The target is N-alpha-acetyltransferase 80 from Heteroscleromorpha.

Target sequence, possibly a single domain of the protein: MEIVRLRMRHDLRVETAQLLNSEWPRSLAARLINLEEGEGVLPCSLVLLHNDQEVVGHVRLHAVSGRSHAVLLESLLVSREWRGRGLGAKLMSAAEEYAVGLDFHTIHLSTHDKQDFYRHLGYEDGPPTSALRDCVARLNKKQQVEVLVSTHPSIIPPPPPPPPPPLPPSPTCTQRHTLTWMKKNL

Starting nanobody, numbered sequentially along the chain: QVQLVESGGGLVQAGGSLRLSCAASRRISDFFGMAWFRQAPGKEREFVAKIGNKGGFITYGDSVKGRFTISRDKGKNTVYLQMDSLKPEDTAVYYCAARSEFRVTTSGNGFDYWGQGTQVTVSS

Folding the sequences together gives this model.
């Protein structure tokens, strides 16, 4: 098995989306948009491959707004038939190697039910952390703050509010009152 | 095409030290990691040390931990292996390796480019 960047395997984007949808259903079109990576080192999806072709796991790293040495980790998933073999820990180790190798010093994540898994890997409780990412409701709120004032050129509209914290990879945009935020200094 | 050239091998007495160098034809920051491996006659290739492209995520093989140090030079395209407290069991051909793309394998064979090796011989 090997762990590689999804951007190097565009042929596996649909299979990766189907894996994520098996746990957190979304439309295929919405999922494929969420898997776009651009040309930079972040955002980045890492995929676990069996025999170079079968996607059996996924994890994703995002840049953190205003913090050049931190990443936000989301969407850690192992295919149900491959669970119980330590592959989630191998994906986390690869994500940590990727982050440290690119001079990131901290990984942040949130979880509602896997706290013991992450604590076993050296994660501890930490503050809520935002990726630079908008949801639909926050886009509408941003649009409301842009006002043109044509009568006085010295009046500058206020900057838009910061984006909300990133949503966990769940089937809905749910409230986060049950989430545990965790971090690991690398 | 990436080229890796090892140097600094030779004959040394047990308890001595050597420093190996690996010169790369491209910037070290253009790789997703570099490593040292070794192979003794009749044995499989053994992992020695690995370093990330910005100098982080350093890992050592159990047989060399505490005795060997991997490092890099930002101003030169060079990775080093400082080998201290050498033992006859460290006698091998030492290979430099690099990966141009992020890849982690369960077998440890994620490296795409290999040097031709440098001989290290430790006499008792």

Every structure and binding outcome described here comes from computational prediction, and none has been measured.

Round 1 introduces Val104His/Thr106Met into CDR3 of the nanobody. Val104 makes a backbone-to-backbone hydrogen bond with target Ile3, while Thr106 lies against target Met1 and hydrogen-bonds to its backbone. The pair is strongly disfavored by the calculation. No reliable bound arrangement emerges, perhaps because the larger side chains disturb the pairing of the two backbones. The starting design remains the current lead.

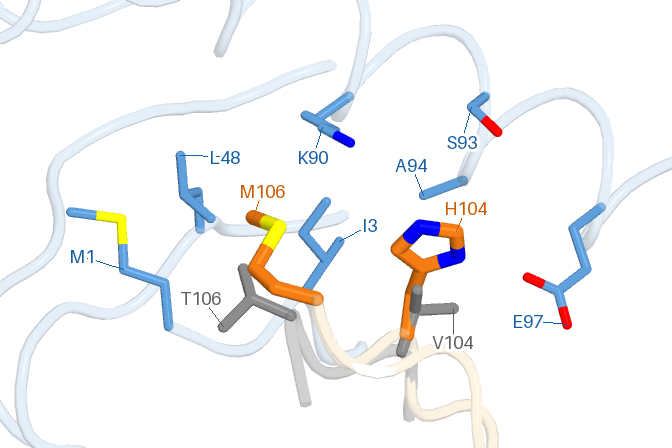
Val104His/Thr106Met near target Met1, Ile3 and Ala94, with old side chains in gray, new ones in orange and target residues in blue. Dashes in these pictures mark polar contacts in a single prediction; the discussion ignores those that don't recur across predictions.

Round 2 tests Phe102Asn/Val104Tyr. Binder Phe102 nestles among target Arg5, Leu46, Ala94, Glu97 and Tyr98, close to the bond between Val104 and target Ile3. The predicted effect is large and negative, and the variant cannot be placed with confidence. Asparagine is probably a poor substitute for a ring at this partly hydrophobic site, although the bulky tyrosine may also contribute.

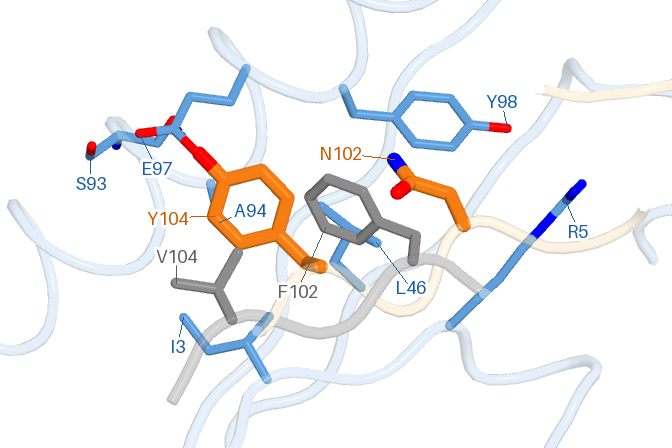
Phe102Asn/Val104Tyr with target Ile3, Leu46, Ala94 and Tyr98.

In round 3, Gly56Phe/Phe102Val changes the same ring along with a CDR2 glycine that only grazes target Val100. The variant is a much poorer predicted binder, with no dependable model of the complex. Valine is hydrophobic but may be too short to fill the space the ring occupied. Its effect cannot be separated from the added bulk at position 56.

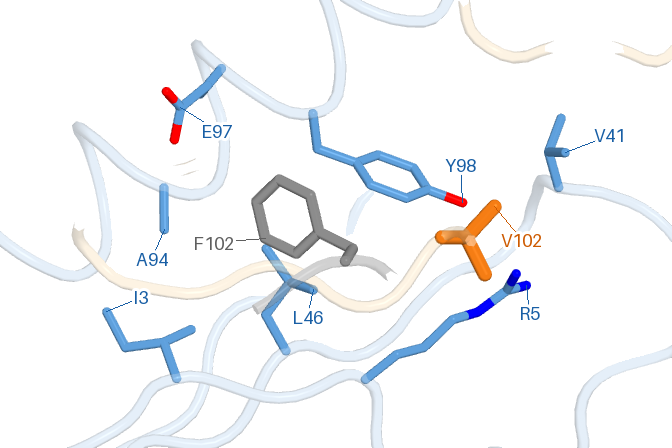
Phe102Val among target Arg5, Leu46, Glu97 and Tyr98.

Round 4 combines Phe102Ser/Arg103Trp. Next to the Phe102 ring, binder Arg103 forms a salt bridge with target Glu2 and rests against target Val4. The combination is predicted to be severely damaging, and its binding geometry is uncertain. Giving up a broad nonpolar contact and a charge pair together is a plausible cause.

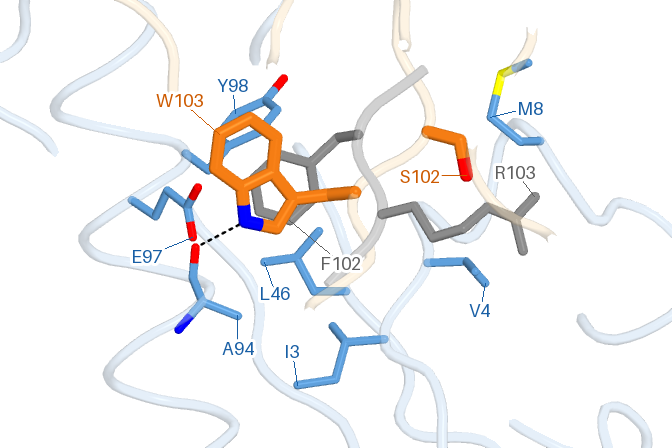
Phe102Ser/Arg103Trp beside target Val4, Leu46 and Tyr98.

Round 5 makes Lys54Arg/Gly56Asn in CDR2, where Lys54 contacts target Leu102 and Asp103 and Gly56 lies at the edge of target Val100. The predicted effect is negative. Arg54 keeps the contact with Asp103 but loses Leu102, and Asn56 settles against Val100. Conserving a charge and adding a contact are therefore not enough to preserve predicted binding.

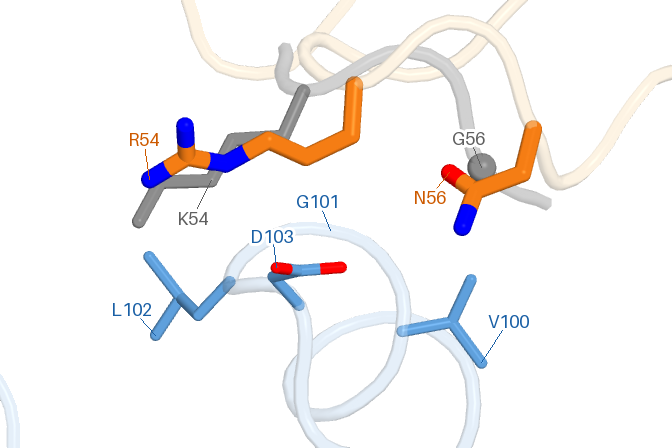
Lys54Arg/Gly56Asn along target Val100, Gly101, Leu102 and Asp103.

Round 6 tries Gly56Met/Thr106Met, replacing the glycine near target Val100 and the threonine bonded to target Met1. The variant is disfavored by the calculation. Met56 reaches target His69 and Asp103, and binder Asn53 and Lys54 gain hydrogen bonds, but Met106 has no persistent contact. The salt bridge from binder Lys50 to target Glu97 also disappears, along with some CDR2 packing. These losses appear to outweigh the gains.

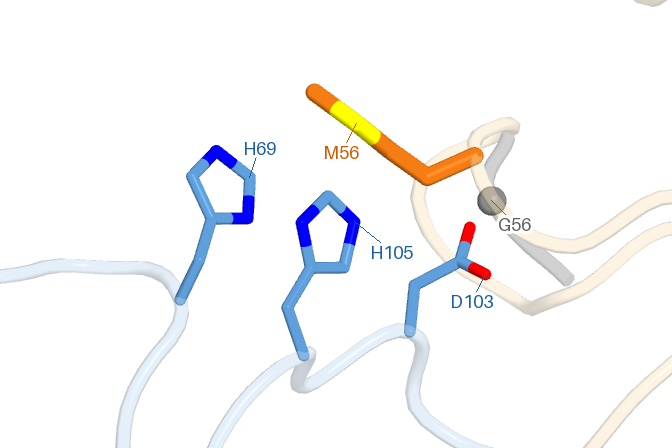
Gly56Met near target His69, Asp103 and His105, with the old binder superimposed on the new pose.

Round 7 applies Phe32Pro/Phe57Ser. Phe32 in CDR1 touches target Arg5, Tyr98 and Leu102, and Phe57 in CDR2 lies across Glu96, Glu97 and Val100 of a target helix. The result is a far poorer predicted binder that has no trustworthy pose. Lost aromatic packing is a likely reason, but the pair does not reveal which mutation is responsible.

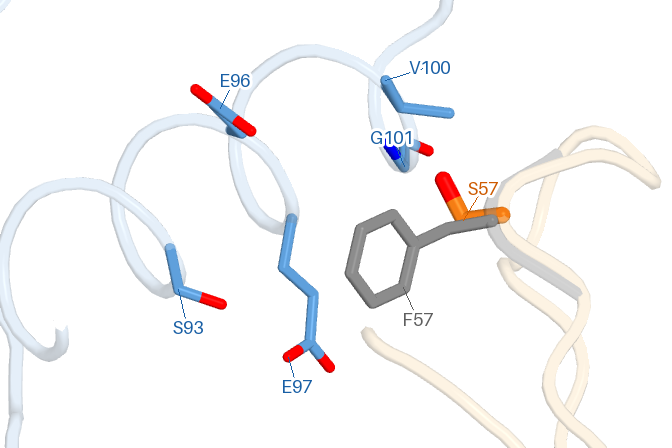
Phe57Ser by target Glu96, Glu97 and Val100, with the variant superimposed on the earlier pose.

Round 8 pairs Lys54Tyr/Phe102Val, altering the lysine beside target Leu102 and Asp103 and the ring beside target Leu46 and Tyr98. The calculation strongly disfavors it and yields no reliable contacts. Phe102Val has now fared badly with two different partners, which points toward the missing ring as a shared cause.

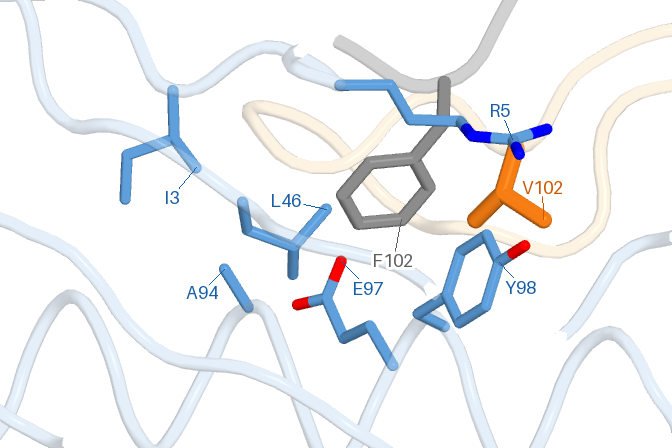
Phe102Val with target Ile3, Leu46, Ala94 and Tyr98.

Round 9 examines Phe102Asp/Thr105His, which changes that ring and a CDR3 threonine resting on target Glu2. The mutations are predicted to be highly damaging, leaving the nanobody without a well-defined position. Aspartate would bring a negative charge close to target Leu46 and Glu97, a setting unlikely to suit it. The share due to histidine is unknown.

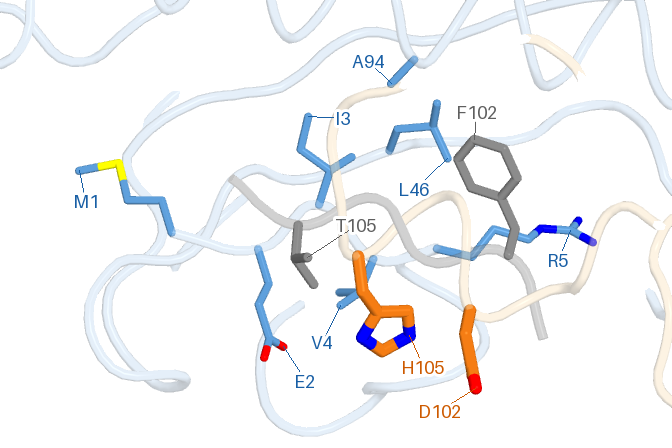
Phe102Asp/Thr105His near target Glu2, Arg5 and Leu46.

Round 10 brings in Phe32Ile/Asn53Glu. Phe32 meets target Arg5, Tyr98 and Leu102, whereas Asn53 of CDR2 merely brushes target Gly101 and Leu102. The predicted effect is strongly negative, and the complex is too uncertain to inspect. One possibility is that glutamate is repelled by a target surface already carrying Glu97 and Asp103, though the isoleucine could also be at fault.

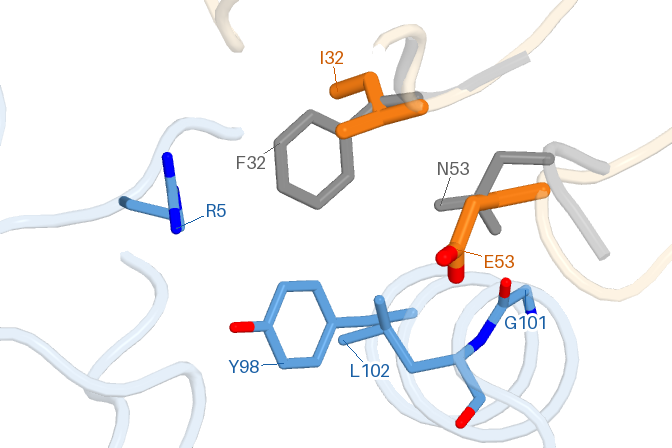
Phe32Ile/Asn53Glu by target Arg5, Tyr98, Gly101 and Leu102, with the variant overlaid on the earlier pose.

Round 11 tests Asn53Val/Arg103Lys, replacing the asparagine at the margin of target Gly101 and the arginine on target Glu2 and Val4. This is a poorer predicted binder, so the starting design is still the current lead. Lys103 retains both the salt bridge and the Val4 contact, while Val53 makes no lasting contact. Such small differences do not clearly explain the decline.

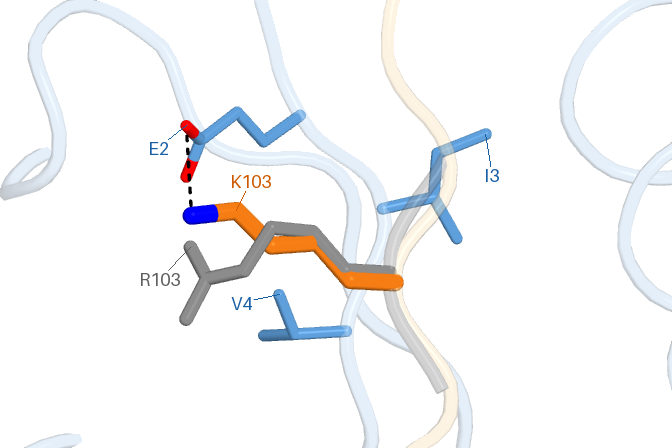
Arg103Lys alongside target Glu2, Ile3 and Val4.

Round 12 introduces Asn53Thr/Phe111Tyr. Asn53 lightly touches target Gly101 and Leu102, and Phe111 in CDR3 has no steady partner on the target. The pair is favored by the calculation and is carried forward in the current lead. Thr53 sits against target Gly101, while Tyr111 still makes no consistent contact. Binder Lys54 trades its packing for a salt bridge with target Asp103, Val104 gains target Ala94, and Phe32 loses target Arg5. A subtle reseating of the loops may explain the gain, which cannot be assigned to either mutation alone.

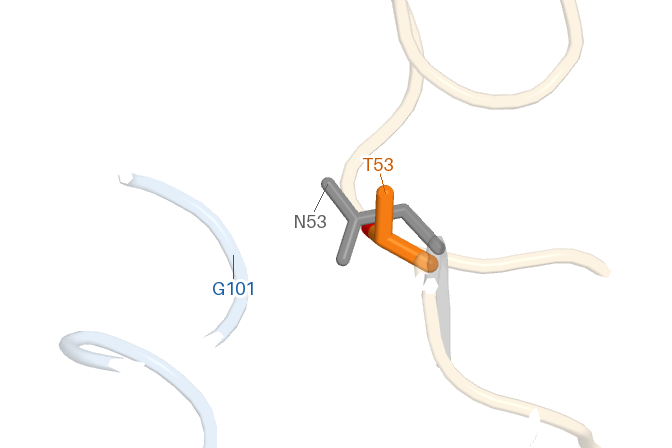
Asn53Thr next to target Gly101, with the old binder overlaid on the new pose.

Round 13 makes Phe32Pro/Gly108Pro. In the current lead, Phe32 rests on target Leu102, and Gly108 in CDR3 has no regular target contact. The predicted effect is large and positive, and both prolines join the current lead. Pro32 only skims target Glu97 and Pro108 gains no partner, so contacts do not account for the improvement. Proline restricts the backbone and may hold a loop in a shape suited to binding. The result also suggests that Phe57Ser was the main liability in round 7, although the background differs.

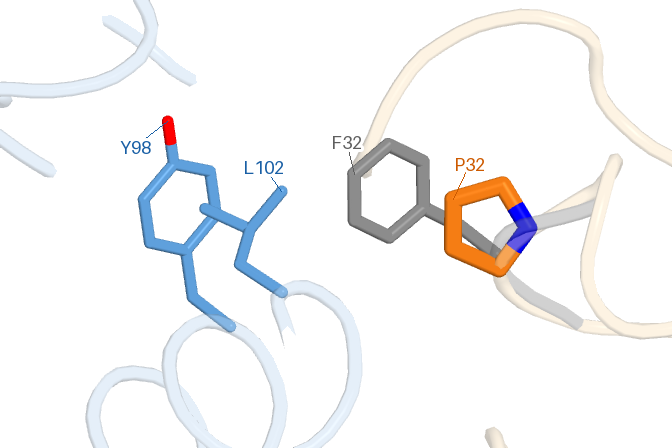
Phe32Pro near target Tyr98 and Leu102.

Round 14 tries Lys54Leu/Phe57Val. Lys54 now touches target Val100 and pairs with target Asp103, while Phe57 spans target Glu96, Glu97 and Val100. The change is predicted to be very damaging and is not kept. Leu54 contacts only target Gly101, and Val57 only Glu97. The likely cost is a lost salt bridge combined with reduced coverage of the helix.

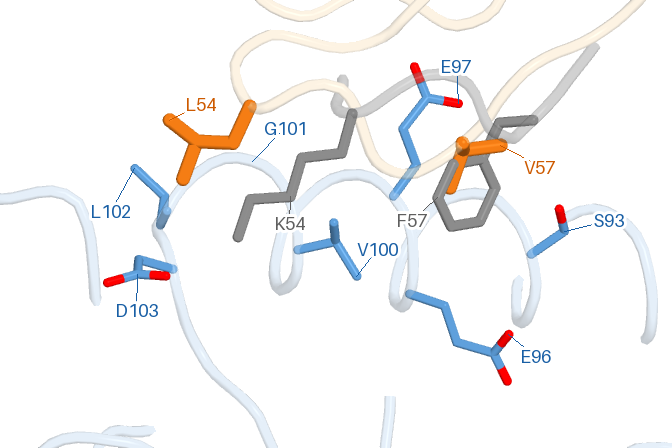
Lys54Leu/Phe57Val against target Glu96, Glu97, Val100, Gly101 and Asp103.

In round 15, Thr53Asn/Lys54Arg replaces the threonine on target Gly101 and the lysine on target Val100 and Asp103. The pair is predicted to be tolerated, with essentially no change, and the current lead stands. Asn53 hydrogen-bonds to the backbone of Gly101, Arg54 preserves the Val100 contact and the Asp103 salt bridge, and binder Lys50 pairs with target Glu97. In this setting, either basic side chain seems able to serve at position 54.

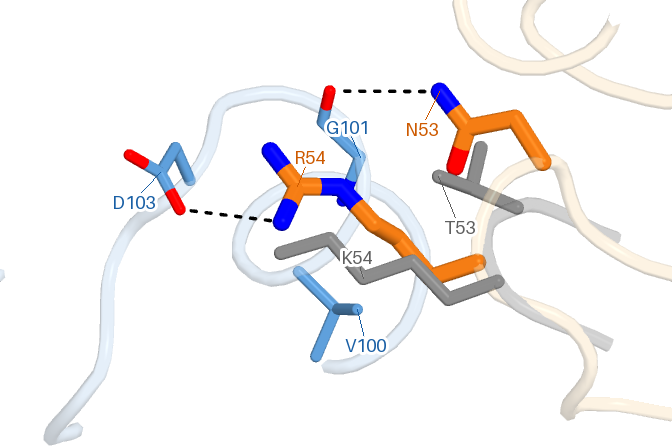
Thr53Asn/Lys54Arg with target Val100, Gly101 and Asp103.

Round 16 combines Gly52Asn/Thr53Asn in CDR2. Gly52 scarcely reaches target Glu97, and Thr53 lies against target Gly101. The mutations are predicted to be advantageous, and the variant becomes the current lead. Asn52 packs against Glu97, Asn53 bonds to the Gly101 backbone, and Lys54 also meets Gly101, although binder Glu101 and Phe102 both lose target Arg5. Since Thr53Asn brought no net gain alongside Lys54Arg, the added side chain at position 52 may be what helps, but it is not tested alone.

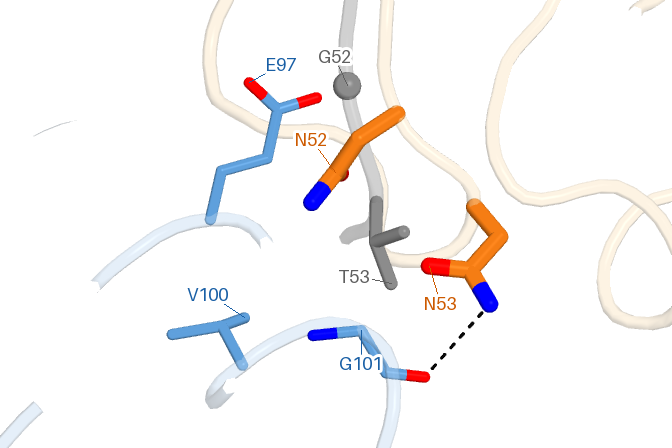
Gly52Asn/Thr53Asn beside target Glu97, Val100 and Gly101.

Round 17 applies Phe102Tyr/Arg103Asn. Phe102 sits among target Leu46, Glu97 and Tyr98, and Arg103 engages target Glu2 and Val4. The variant is strongly disfavored by the calculation and is discarded. The nanobody shifts, Tyr102 moves to target Gly101 and Leu102, and Asn103 has no stable contact. Binder Lys50 and Val104 gain contacts, but Asn53 loses its hydrogen bond. The ring's site may not accommodate a hydroxyl group, or losing the Glu2 salt bridge may let the loop slip.

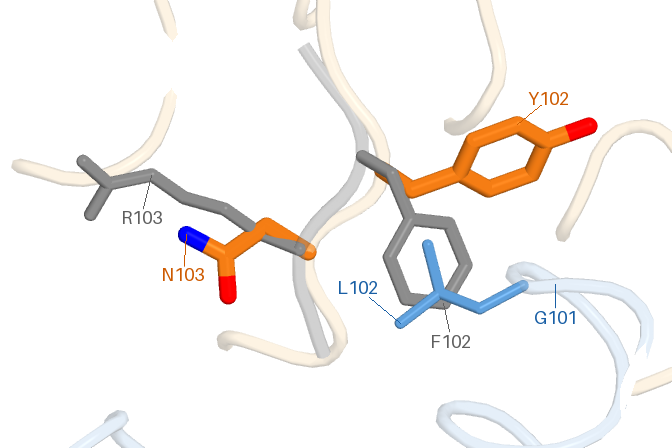
Phe102Tyr/Arg103Asn near target Gly101 and Leu102, with the old binder superimposed on the new pose.

Round 18 tests Ser100Val/Ser107Arg, at two CDR3 serines that make no sustained contact with the target. The predicted effect is about neutral, and neither mutation is carried forward. Val100 of the binder finds no partner, while Arg107 forms a salt bridge with target Glu2. That glutamate is already engaged by binder Arg103, which may be why another charge pair adds so little.

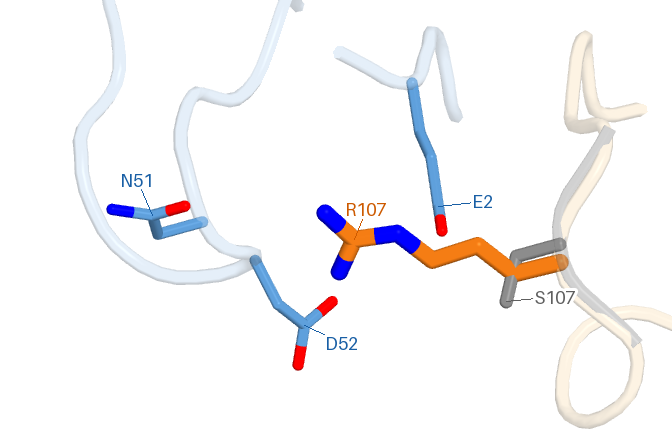
Ser107Arg with target Glu2, Asn51 and Asp52.

The best design overall comes from round 16 and is a far better predicted binder than the starting nanobody, with a confidently modelled interface. It carries Phe32Pro/Gly52Asn/Gly108Pro/Phe111Tyr, position 53 having returned to asparagine.

Final sequence: QVQLVESGGGLVQAGGSLRLSCAASRRISDFPGMAWFRQAPGKEREFVAKINNKGGFITYGDSVKGRFTISRDKGKNTVYLQMDSLKPEDTAVYYCAARSEFRVTTSPNGYDYWGQGTQVTVSS

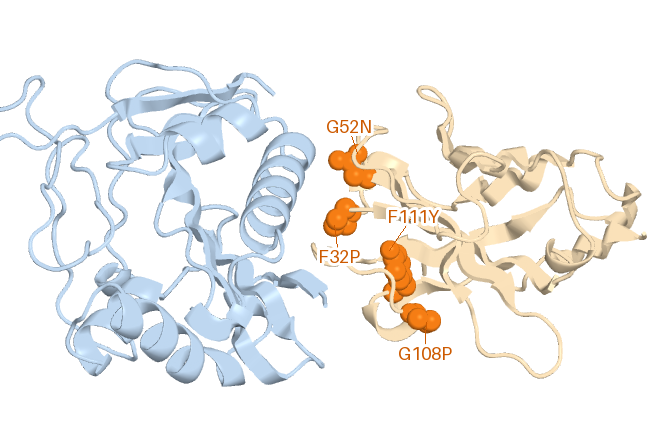
The final complex, with the target in pale blue, the binder in pale orange and side chains that differ from the start as orange spheres.

For this target, the predictions favor a binder whose CDR3 follows the N-terminal strand while its CDR2 covers the end of the helix around target Glu97. In CDR3 they favor phenylalanine at position 102, against target Leu46, Glu97 and Tyr98, with Arg99 and Arg103 pairing with target Glu97 and Glu2, respectively. Binder Val104 and Thr105 add hydrogen bonds to target Ile3 and Glu2. In CDR2 they favor the Phe57 ring on the helix, a basic residue at position 54 for target Asp103, and small, uncharged polar side chains at 52 and 53. The prolines at binder positions 32 and 108 are favored as a pair, possibly through loop shape.

The calculations argue against replacing binder Phe102, even with tyrosine, and against shrinking Phe57, removing the positive charge at 54 or 103, or enlarging the side chains at 56, 104 and 106. Each of these cautions is inferred from paired mutations. An extra contact does not by itself ensure better predicted binding, and the favored designs all keep the Phe57 and Phe102 rings and the salt bridges to target Glu2, Glu97 and Asp103.